# Antibody mutations at the surface of a TrmB domain protein

The target was a Thermoprotei protein containing the N-terminal domain of the transcription regulator TrmB. Its site comprised one face of a helix, the neighbouring loops and part of a strand.

Target sequence: MILDRVFVKTLYMEVLETFLENPNTVMSISEISRKLNKNVGSVFRIIPELKRRNIVEELQVSPKRYAYRLNLDDPIVVRLYEFYISLRKTVEVPKPR

Starting antibody Fv: VH: QVQLVQSGAEVKKPGSSVKVSCKASGGSISAHGISWVRQAPGQGLEWMGWILSVLGRINYAQKFQGRVIITADESSNTAYMELNSLKSEDTAVYYCAKGRLLFDKVSGELFPAYFVIWGQGTMVTVSS VL: DIVLTQTPLSLPVSLGDQASISCRSSQSLVDSDGDNFLHWYLQKPGQSPKLLIYKASNRASGVPDRFSGSGSGTDFTLKISRVEAEDLGVYFCSQSIQAPTITFGAGTKLELK

A model of the two together, with the target as the first chain:
């Protein structure tokens, strides 16, 4: 997890980073839970807050199934993503000896 | 729901310039990758360029580099496309379109990858 | 430079027919995640283009399920299971694998016999 260099590590932040790591991907709650090795019920309780803040958008993928993707239609989310990429590049650069 | 409304039709002489506007409603222009696409009468679609104003990024198709200027004004929620040194072959309908941003792994940048909302089009006629 | 070749250029149909439109790319449109950066638009007579299918097989919001996209890599197909009058117009494929550049196929005109 890269965001814990700046913010307190919470499940909310882990779910947020999963979307930032997969900006082109539509993910179900089950897929997110597997990526994080967290229980589905815990992730289910985080997703509504990410929706309310416009960080993710909900897509109906079948009559009773929903999936989610990073909401790159929101200018705050676009800037958050660019911050994440910039932070990731900084952390992943090999350090001089 | 985002909508894009473009300025009205224009008739221009060769050698002049045209500036087409694209006003967004129902959302902020700043986050949208706004692309410009033209269509000559009876012809297909030709991409001209895009702007992602929140990040200050602009890209032009090589064919139009040096003749096209794409800008955005957040205060009026409006994008603009200016095409200079007009020729008769520039007669076309000019569309603005909002793109879905995807991350390109090769360039490492966000870009408007496909066009989810289109303006109504602006006819520009270039004639003597 | 990626070239998209659509076939046929004109497709005469009767209402209720199945229609199939091909888009071939000179280079692969699949990225390292397996996503195909190939998209389909419909331009009805006198209207702006409208997104039908994104990333080869995903229907855009509000697009009827009679539209389906398939294919991967270089060969892509748009199918309409039962053509309705509202489906008439010109179909364009588009690629975006070579960011920032966007290109379009020449179009396929779906028209009544």
């Amino acid at each position: 997890m890269i965001l814990d260099r700046v913010f307190v590590k919470t499940l909310y932040m882990e779910v947020l980073e999963t979307f930032l790591e997969n900006p082109n991907t539509v993910m179900s709650i089950s897929e997110i839970s597997r990526k994080l090795n967290k229980n589905v019920g815990s992730v289910f309780r985080i997703i509504p807050e990410l929706k309310r803040r416009n960080i993710v958008e909900e897509l109906q993928v079948s009559p009773k199934r929903y999936a989610y993707r990073l909401n790159l239609d929101d200018p705050i989310v676009v800037r958050l993503y660019e911050f994440y990429i910039s932070l990731r590049k900084t952390v992943e650069v090999p350090k001089p000896r | 729901q985002v909508q894009l409304v473009q300025s009205g039709a224009e008739v221009k002489k060769p050698g002049s310039s045209v500036k087409v506007s694209c006003k967004a409603s129902g959302g902020s222009i700043s986050a949208h990758g706004i692309s410009w696409v033209r269509q000559a009468p009876g012809q297909g679609l030709e991409w001209m360029g895009w702007i992602l104003s929140v990040l200050g990024r602009i890209n032009y198709a090589q064919k139009f580099q040096g003749r096209v200027i794409i800008t955005a004004d957040e205060s009026s929620n409006t994008a603009y496309m200016e095409l200079n040194s007009l020729k008769s072959e520039d007669t076309a309908v000019y569309y603005c379109a909002k793109g879905r941003l995807l991350f390109d792994k090769v360039s490492g940048e966000l870009f408007p990858a496909y066009f989810v909302i289109w303006g109504q089009g602006t006819m520009v006629t270039v004639s003597s | 430079d990626i070239v998209l070749t659509q076939t046929p250029l004109s497709l005469p149909v009767s209402l209720g027919d199945q229609a199939s439109i091909s888009c071939r790319s000179s280079q692969s449109l699949v990225d390292s995640d397996g996503d195909n950066f190939l998209h389909w638009y419909l331009q009805k007579p006198g209207q702006s283009p409208k997104l039908l299918i994104y990333k080869a097989s995903n229907r855009a919001s509000g697009v009827p399920d009679r539209f389906s996209g398939s294919g991967s890599g270089t060969d892509f197909t748009l199918k309409i299971s039962r053509v309705e009058a509202e489906d008439l117009g010109v179909y364009f494929c588009s690629q975006s694998i070579q960011a920032p550049t966007i290109t379009f196929g020449a179009g396929t005109k779906l028209e009544l016999k």

All structures and binding effects were predicted by computation, and none was measured experimentally. Antibody residues are marked HC (heavy chain) or LC (light chain) and numbered sequentially along each chain; unmarked residues belong to the target.

Initially, CDR-H2 lay against the helix at Pro75, Val78, Arg79 and Glu82, while CDR-H3 covered Pro23, Asn24, Leu72 and Tyr81. Each design was built on the running best and compared with it.

## The Asn24 loop and adjoining helix

LC K55Q, in CDR-L2, was predicted to stabilize the complex. Glutamine kept lysine's hydrogen bond to the Asn24 backbone. Arg69 gained a hydrogen bond from HC Tyr114 and packing from LC Tyr54, and HC Phe103 reached Ile85, although some packing at Asp74 and Val78 was lost. Removing a positive charge may have eased the approach to Arg69. This design became the running best.

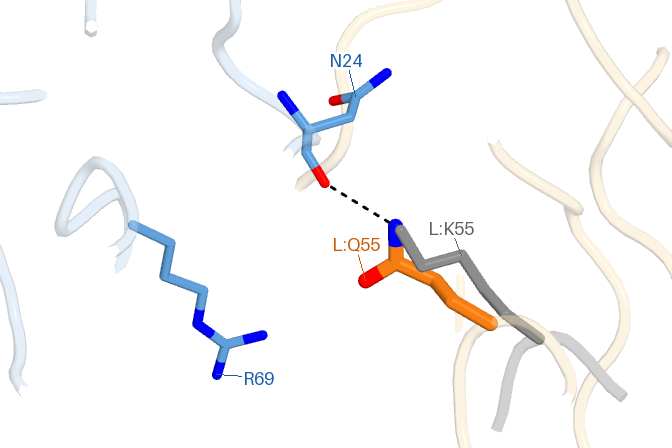
LC K55Q near Asn24 and Arg69, with the old side chain gray, the new one orange and target residues blue. Here and below, any dashes link polar atoms that lie close in one sampled model; the text goes by what most predictions agree on, which may be fewer bonds.

For HC L102E, in CDR-H3, the predicted effect was strongly negative. Glutamate rested against Asn24 as leucine had, while LC Tyr54 left Arg69. These modest changes did not explain so large a penalty.

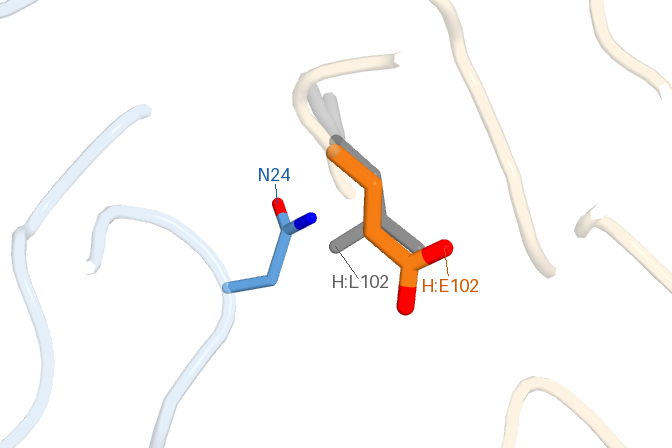
HC L102E beside Asn24.

Together, HC R57T, HC F103Y, LC Q55K and LC A60D were predicted to destabilize the complex. Threonine forfeited the salt bridge from HC Arg57 to Glu82, and the recently gained Arg69 contacts disappeared. HC Tyr103 and LC Lys55 kept their predecessors' contacts, and LC position 60 remained unengaged. Either loss could have contributed.

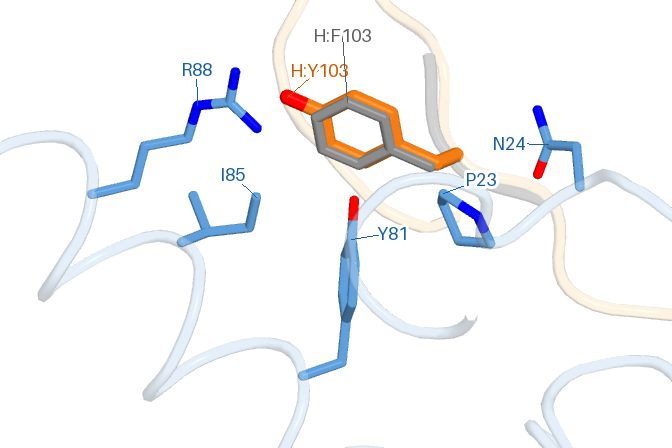
HC F103Y with Pro23, Asn24, Tyr81 and Ile85.

The combination of HC V54L, HC L102F, HC G108I and LC D35S had a negative predicted effect. HC Leu54 added packing against Pro75, Val78 and Arg79, HC Ile108 met Lys89, and HC Phe102 stayed on Asn24. However, serine lost the hydrogen bond from LC Asp35 to Thr25, and Arg69 exchanged packing contacts for a hydrogen bond with LC Gln55. Covering more of the helix was evidently insufficient.

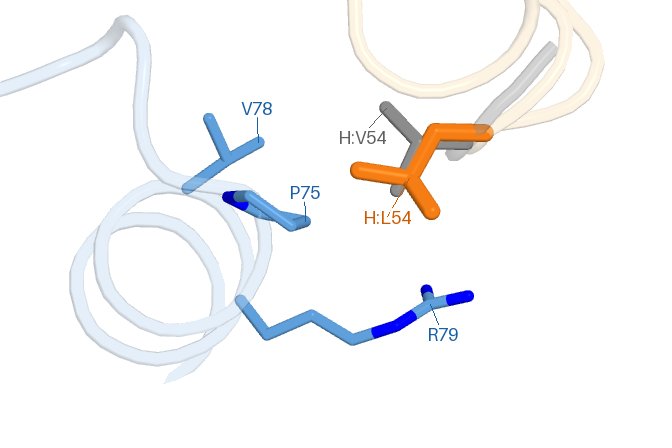
HC V54L with Pro75, Val78 and Arg79.

## CDR-H3 around Leu72 and Tyr81

HC F103Q left predicted stability essentially unchanged. Glutamine gave up phenylalanine's contact with Ile85 but formed a hydrogen bond to Tyr81, as did the HC Gly108 backbone. These gains may have been offset by lost hydrogen bonds from HC Arg100 to Leu70 and LC Gln55 to Asn24, and by reduced packing at Arg69.

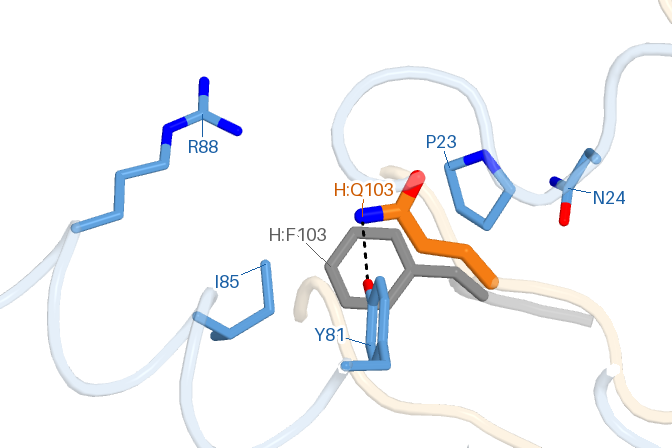
HC F103Q among Pro23, Asn24, Tyr81 and Ile85.

HC L101W was predicted to destabilize the complex severely. Leucine had nestled against Leu72, whereas the tryptophan design could not be placed reliably on the target. The indole was possibly too large for this hydrophobic contact.

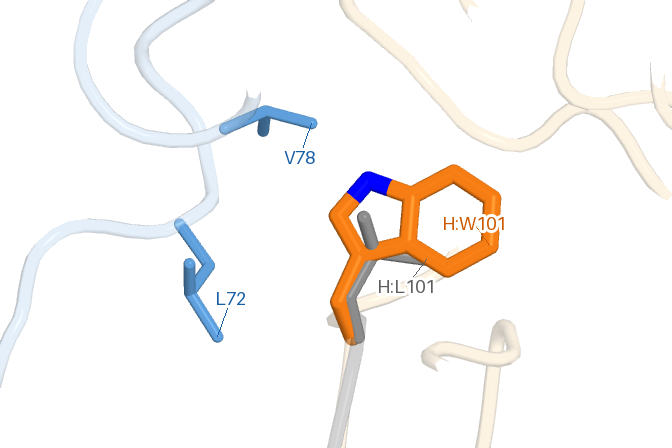
HC L101W near Leu72 and Val78.

With HC F103S, the predicted effect was positive. Serine relinquished the ring's packing against Tyr81 and Ile85 but retained the Pro23 contact and the backbone hydrogen bond to Asn24. Both serine and the HC Gly108 backbone formed hydrogen bonds to Tyr81. Glutamine had done likewise, but serine spared the contacts elsewhere, which may explain its advantage. The mutation was carried forward.

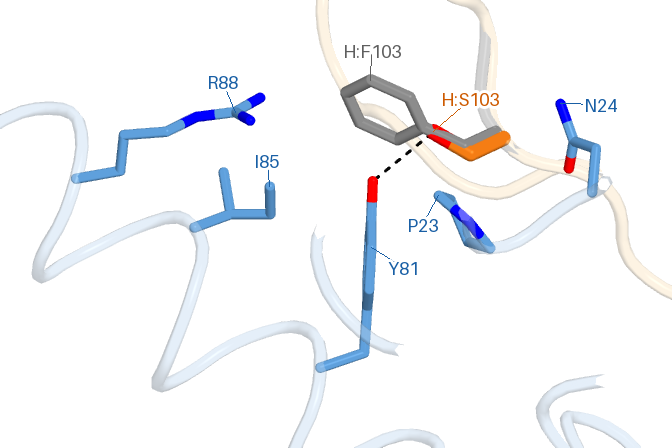
HC F103S among Pro23, Asn24, Tyr81 and Ile85.

HC S103H had a strongly negative predicted effect. Histidine preserved serine's contacts and added packing against Tyr81, but the hydrogen bonds from HC Gly108 to Tyr81 and LC Asp35 to Thr25 were lost. A rigid ring bonding to Tyr81 may have disturbed the surrounding polar network.

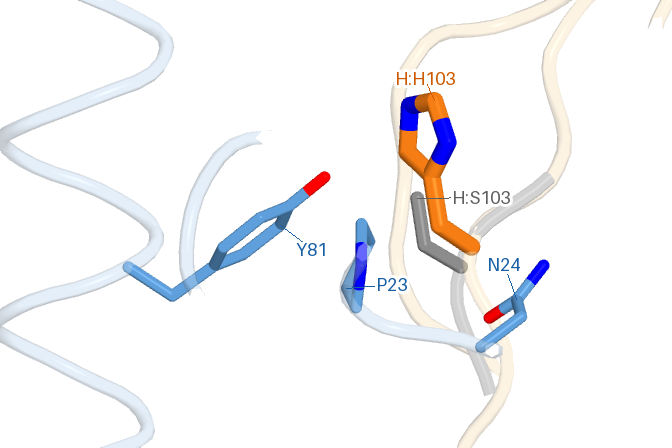
HC S103H with Pro23, Asn24 and Tyr81.

A design combining HC L102E, HC S103Q, HC G108Y and LC Q55K was predicted to stabilize the complex, and became the running best. HC Tyr108 kept glycine's backbone hydrogen bond to Tyr81 and added packing against Ile85, while HC Glu102 and HC Gln103 preserved their predecessors' contacts. The antibody shifted, bringing HC Ala31 against Asp74 and HC Val54 against Val78 and Arg79.

In exchange, LC position 55 released Asn24, HC Arg100 lost its salt bridge to Glu57, and hydrogen bonds to Arg69 and Thr25 disappeared. No single mutation could be credited. HC L102E had been very unfavourable alone, so its effect probably depended on its neighbours or the pose.

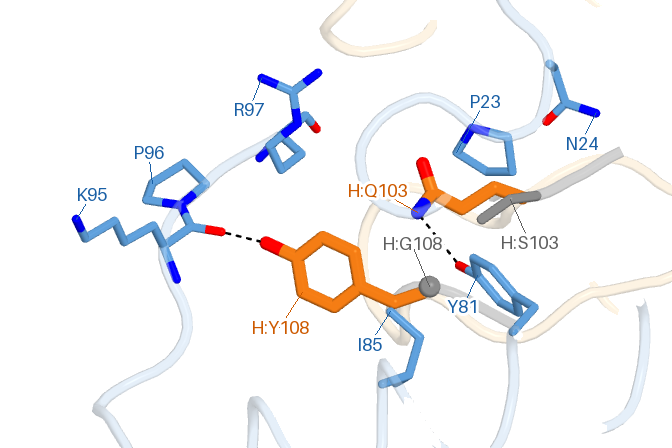
HC S103Q and HC G108Y with Pro23, Asn24, Tyr81, Ile85 and Lys95 to Arg97.

## The Asp73 loop, helix face and periphery

For HC S30I, HC A31G, HC L101R and HC S107A together, the predicted effect was strongly negative. No dependable binding arrangement emerged. Previously, HC Ser30 had grazed Pro75, HC Ala31 had lain against Asp73 to Pro75, HC Leu101 had contacted Leu72 and Asn24, and the HC Ser107 backbone had bonded to Lys89. Placing a long, charged side chain against Leu72 was one plausible cause, though it was not tested alone.

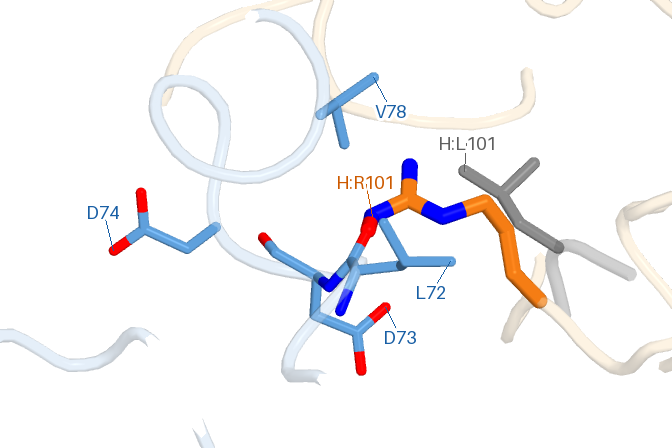
HC L101R near Leu72, Asp73, Asp74 and Val78.

HC K105L was predicted to destabilize the complex. Neither lysine nor leucine made a persistent contact with the target, so the contacts offered no explanation.

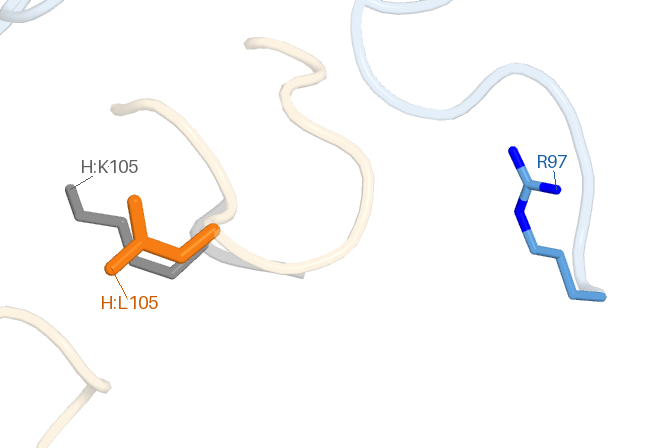
HC K105L near Arg97.

Combining HC A31R, HC L55E, HC R57N and HC Q103I gave a large negative predicted effect. The antibody's placement became uncertain. The original residues had engaged the Asp73 loop, Val78, Glu82 and the region around Tyr81. Glutamate at HC position 55 may have repelled Glu82 just as its partner HC Arg57 was removed, and isoleucine could offer Tyr81 no side-chain hydrogen bond. The individual contributions remained unresolved.

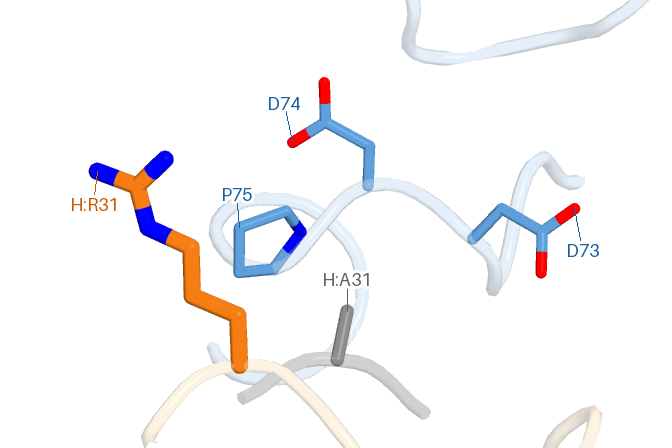
HC A31R with Asp73, Asp74 and Pro75.

The predicted effect of HC S30G, in CDR-H1, was roughly neutral. Serine had only brushed Pro75 and glycine made no lasting contact, suggesting that this side chain contributed little. The running best kept serine.

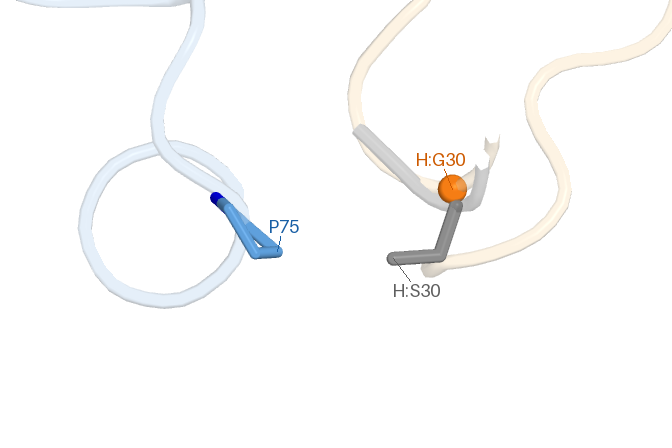
HC S30G beside Pro75.

HC R100N had a negative predicted effect. Arginine had formed a salt bridge with Asp73 despite lying near the similarly charged Arg69, whereas the shorter, neutral asparagine engaged neither. The attraction apparently outweighed the repulsion.

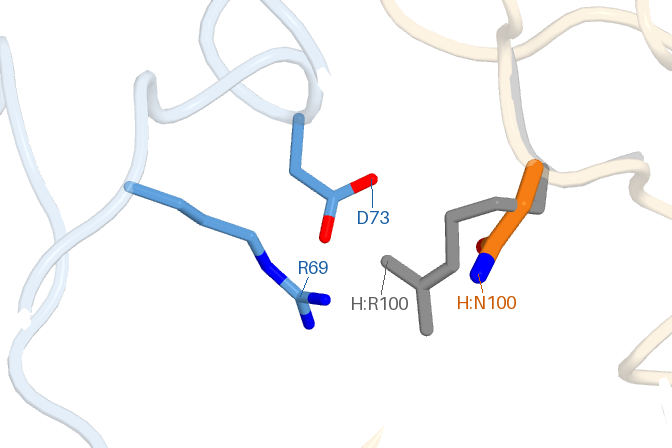
HC R100N with Arg69 and Asp73.

HC V54F, HC Y108W, HC L110F and LC S32R were jointly predicted to destabilize the complex greatly. The model gave no trustworthy pose. LC Ser32 had been unengaged, but the HC mutations all enlarged side chains already touching the helix, with HC Leu110 spanning Leu72 and Tyr81. Crowding was plausible, although it could not be assigned to one position.

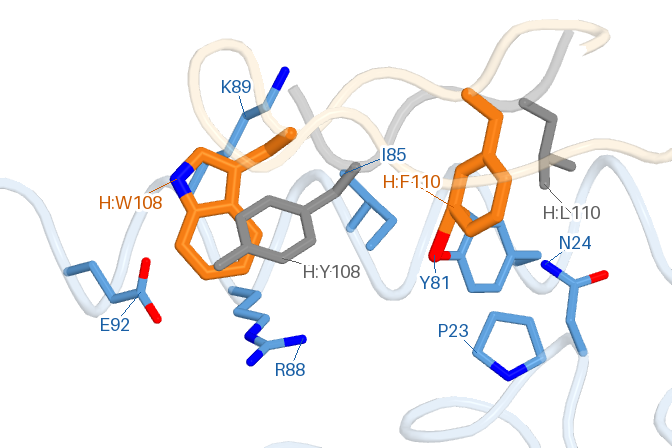
HC Y108W and HC L110F with Pro23, Asn24, Tyr81, Ile85 and Lys89.

With HC S30D, HC R100I, HC K105F and HC L110V, the predicted effect was strongly negative. HC Ile100 touched Asn24 instead of pairing with Asp73. The shorter HC Val110 kept Tyr81 but lost Leu72, as did HC Leu101, while HC Asp30 and HC Phe105 only skimmed the target. Other CDR-H3 contacts rearranged, with packing lost at Pro23 and gained at Ile85 and Lys89. Uncovering Leu72 and removing the salt bridge probably outweighed these gains.

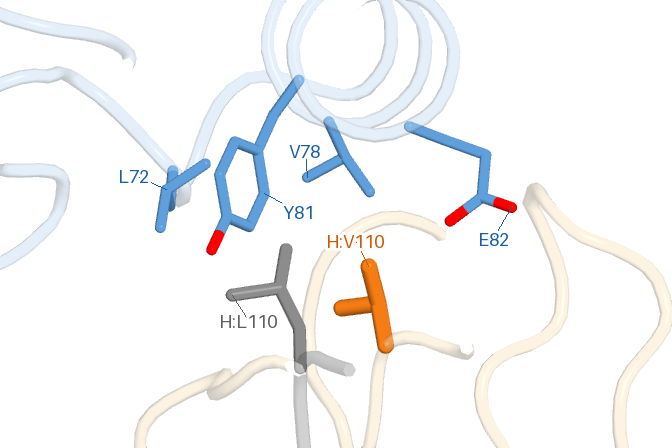
HC L110V with Leu72, Val78, Tyr81 and Glu82.

HC A31W was predicted to destabilize the complex substantially. Alanine had fitted against Asp73, Asp74 and Pro75, but tryptophan held no stable contact. HC Arg100 regained Glu57, while backbone hydrogen bonds from HC Leu101 to Asn24 and HC Ser107 to Lys89 were lost. The indole probably could not fit where a methyl group had sat.

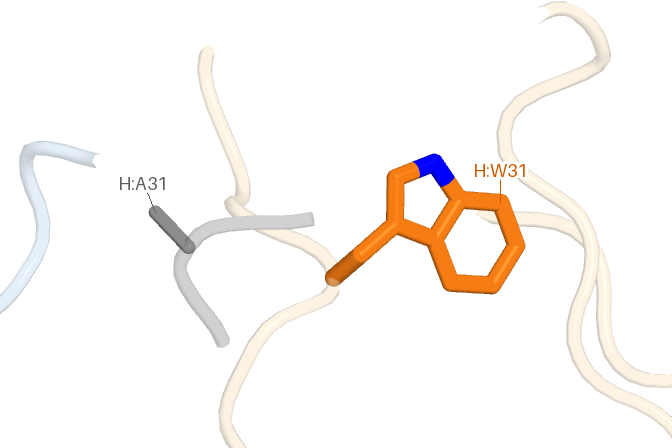
HC A31W, with the previous antibody laid onto the new pose and no target residue close enough to draw.

## The whole interface

The best design overall came from combining HC L102E, HC S103Q, HC G108Y and LC Q55K. Because LC Lys55 was restored, it differed from the start by HC L102E, HC F103Q and HC G108Y. Its predicted improvement over the start was large, and its interface was modelled with confidence.

Final antibody Fv: VH: QVQLVQSGAEVKKPGSSVKVSCKASGGSISAHGISWVRQAPGQGLEWMGWILSVLGRINYAQKFQGRVIITADESSNTAYMELNSLKSEDTAVYYCAKGRLEQDKVSYELFPAYFVIWGQGTMVTVSS VL: DIVLTQTPLSLPVSLGDQASISCRSSQSLVDSDGDNFLHWYLQKPGQSPKLLIYKASNRASGVPDRFSGSGSGTDFTLKISRVEAEDLGVYFCSQSIQAPTITFGAGTKLELK

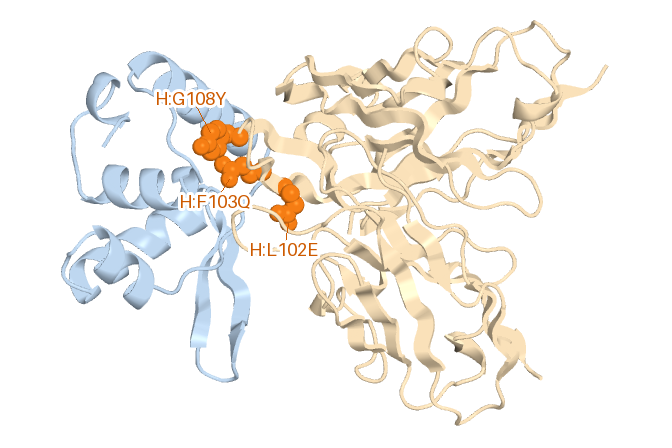
The final complex, with the target pale blue, the antibody pale orange and side chains differing from the start as orange spheres.

The predictions favoured aliphatic side chains of moderate size on the hydrophobic surface: HC Leu101 and HC Leu110 at Leu72, and HC Val54 and HC Leu55 at Val78. Around these, the best design used a small HC Ala31 against the Asp73 loop and positive charges opposite the target's acids, pairing HC Lys98 and HC Arg100 with Asp73 and HC Arg57 with Glu82.

At Tyr81, the predictions favoured hydrogen bonds from both the backbone of HC position 108 and a polar, non-aromatic HC residue 103, either serine alone or glutamine within the combination containing HC Glu102 and HC Tyr108. They disfavoured tryptophan at HC positions 31 and 101, histidine at HC position 103, HC L102E alone, HC K105L, and designs that removed HC Arg57 or HC Arg100.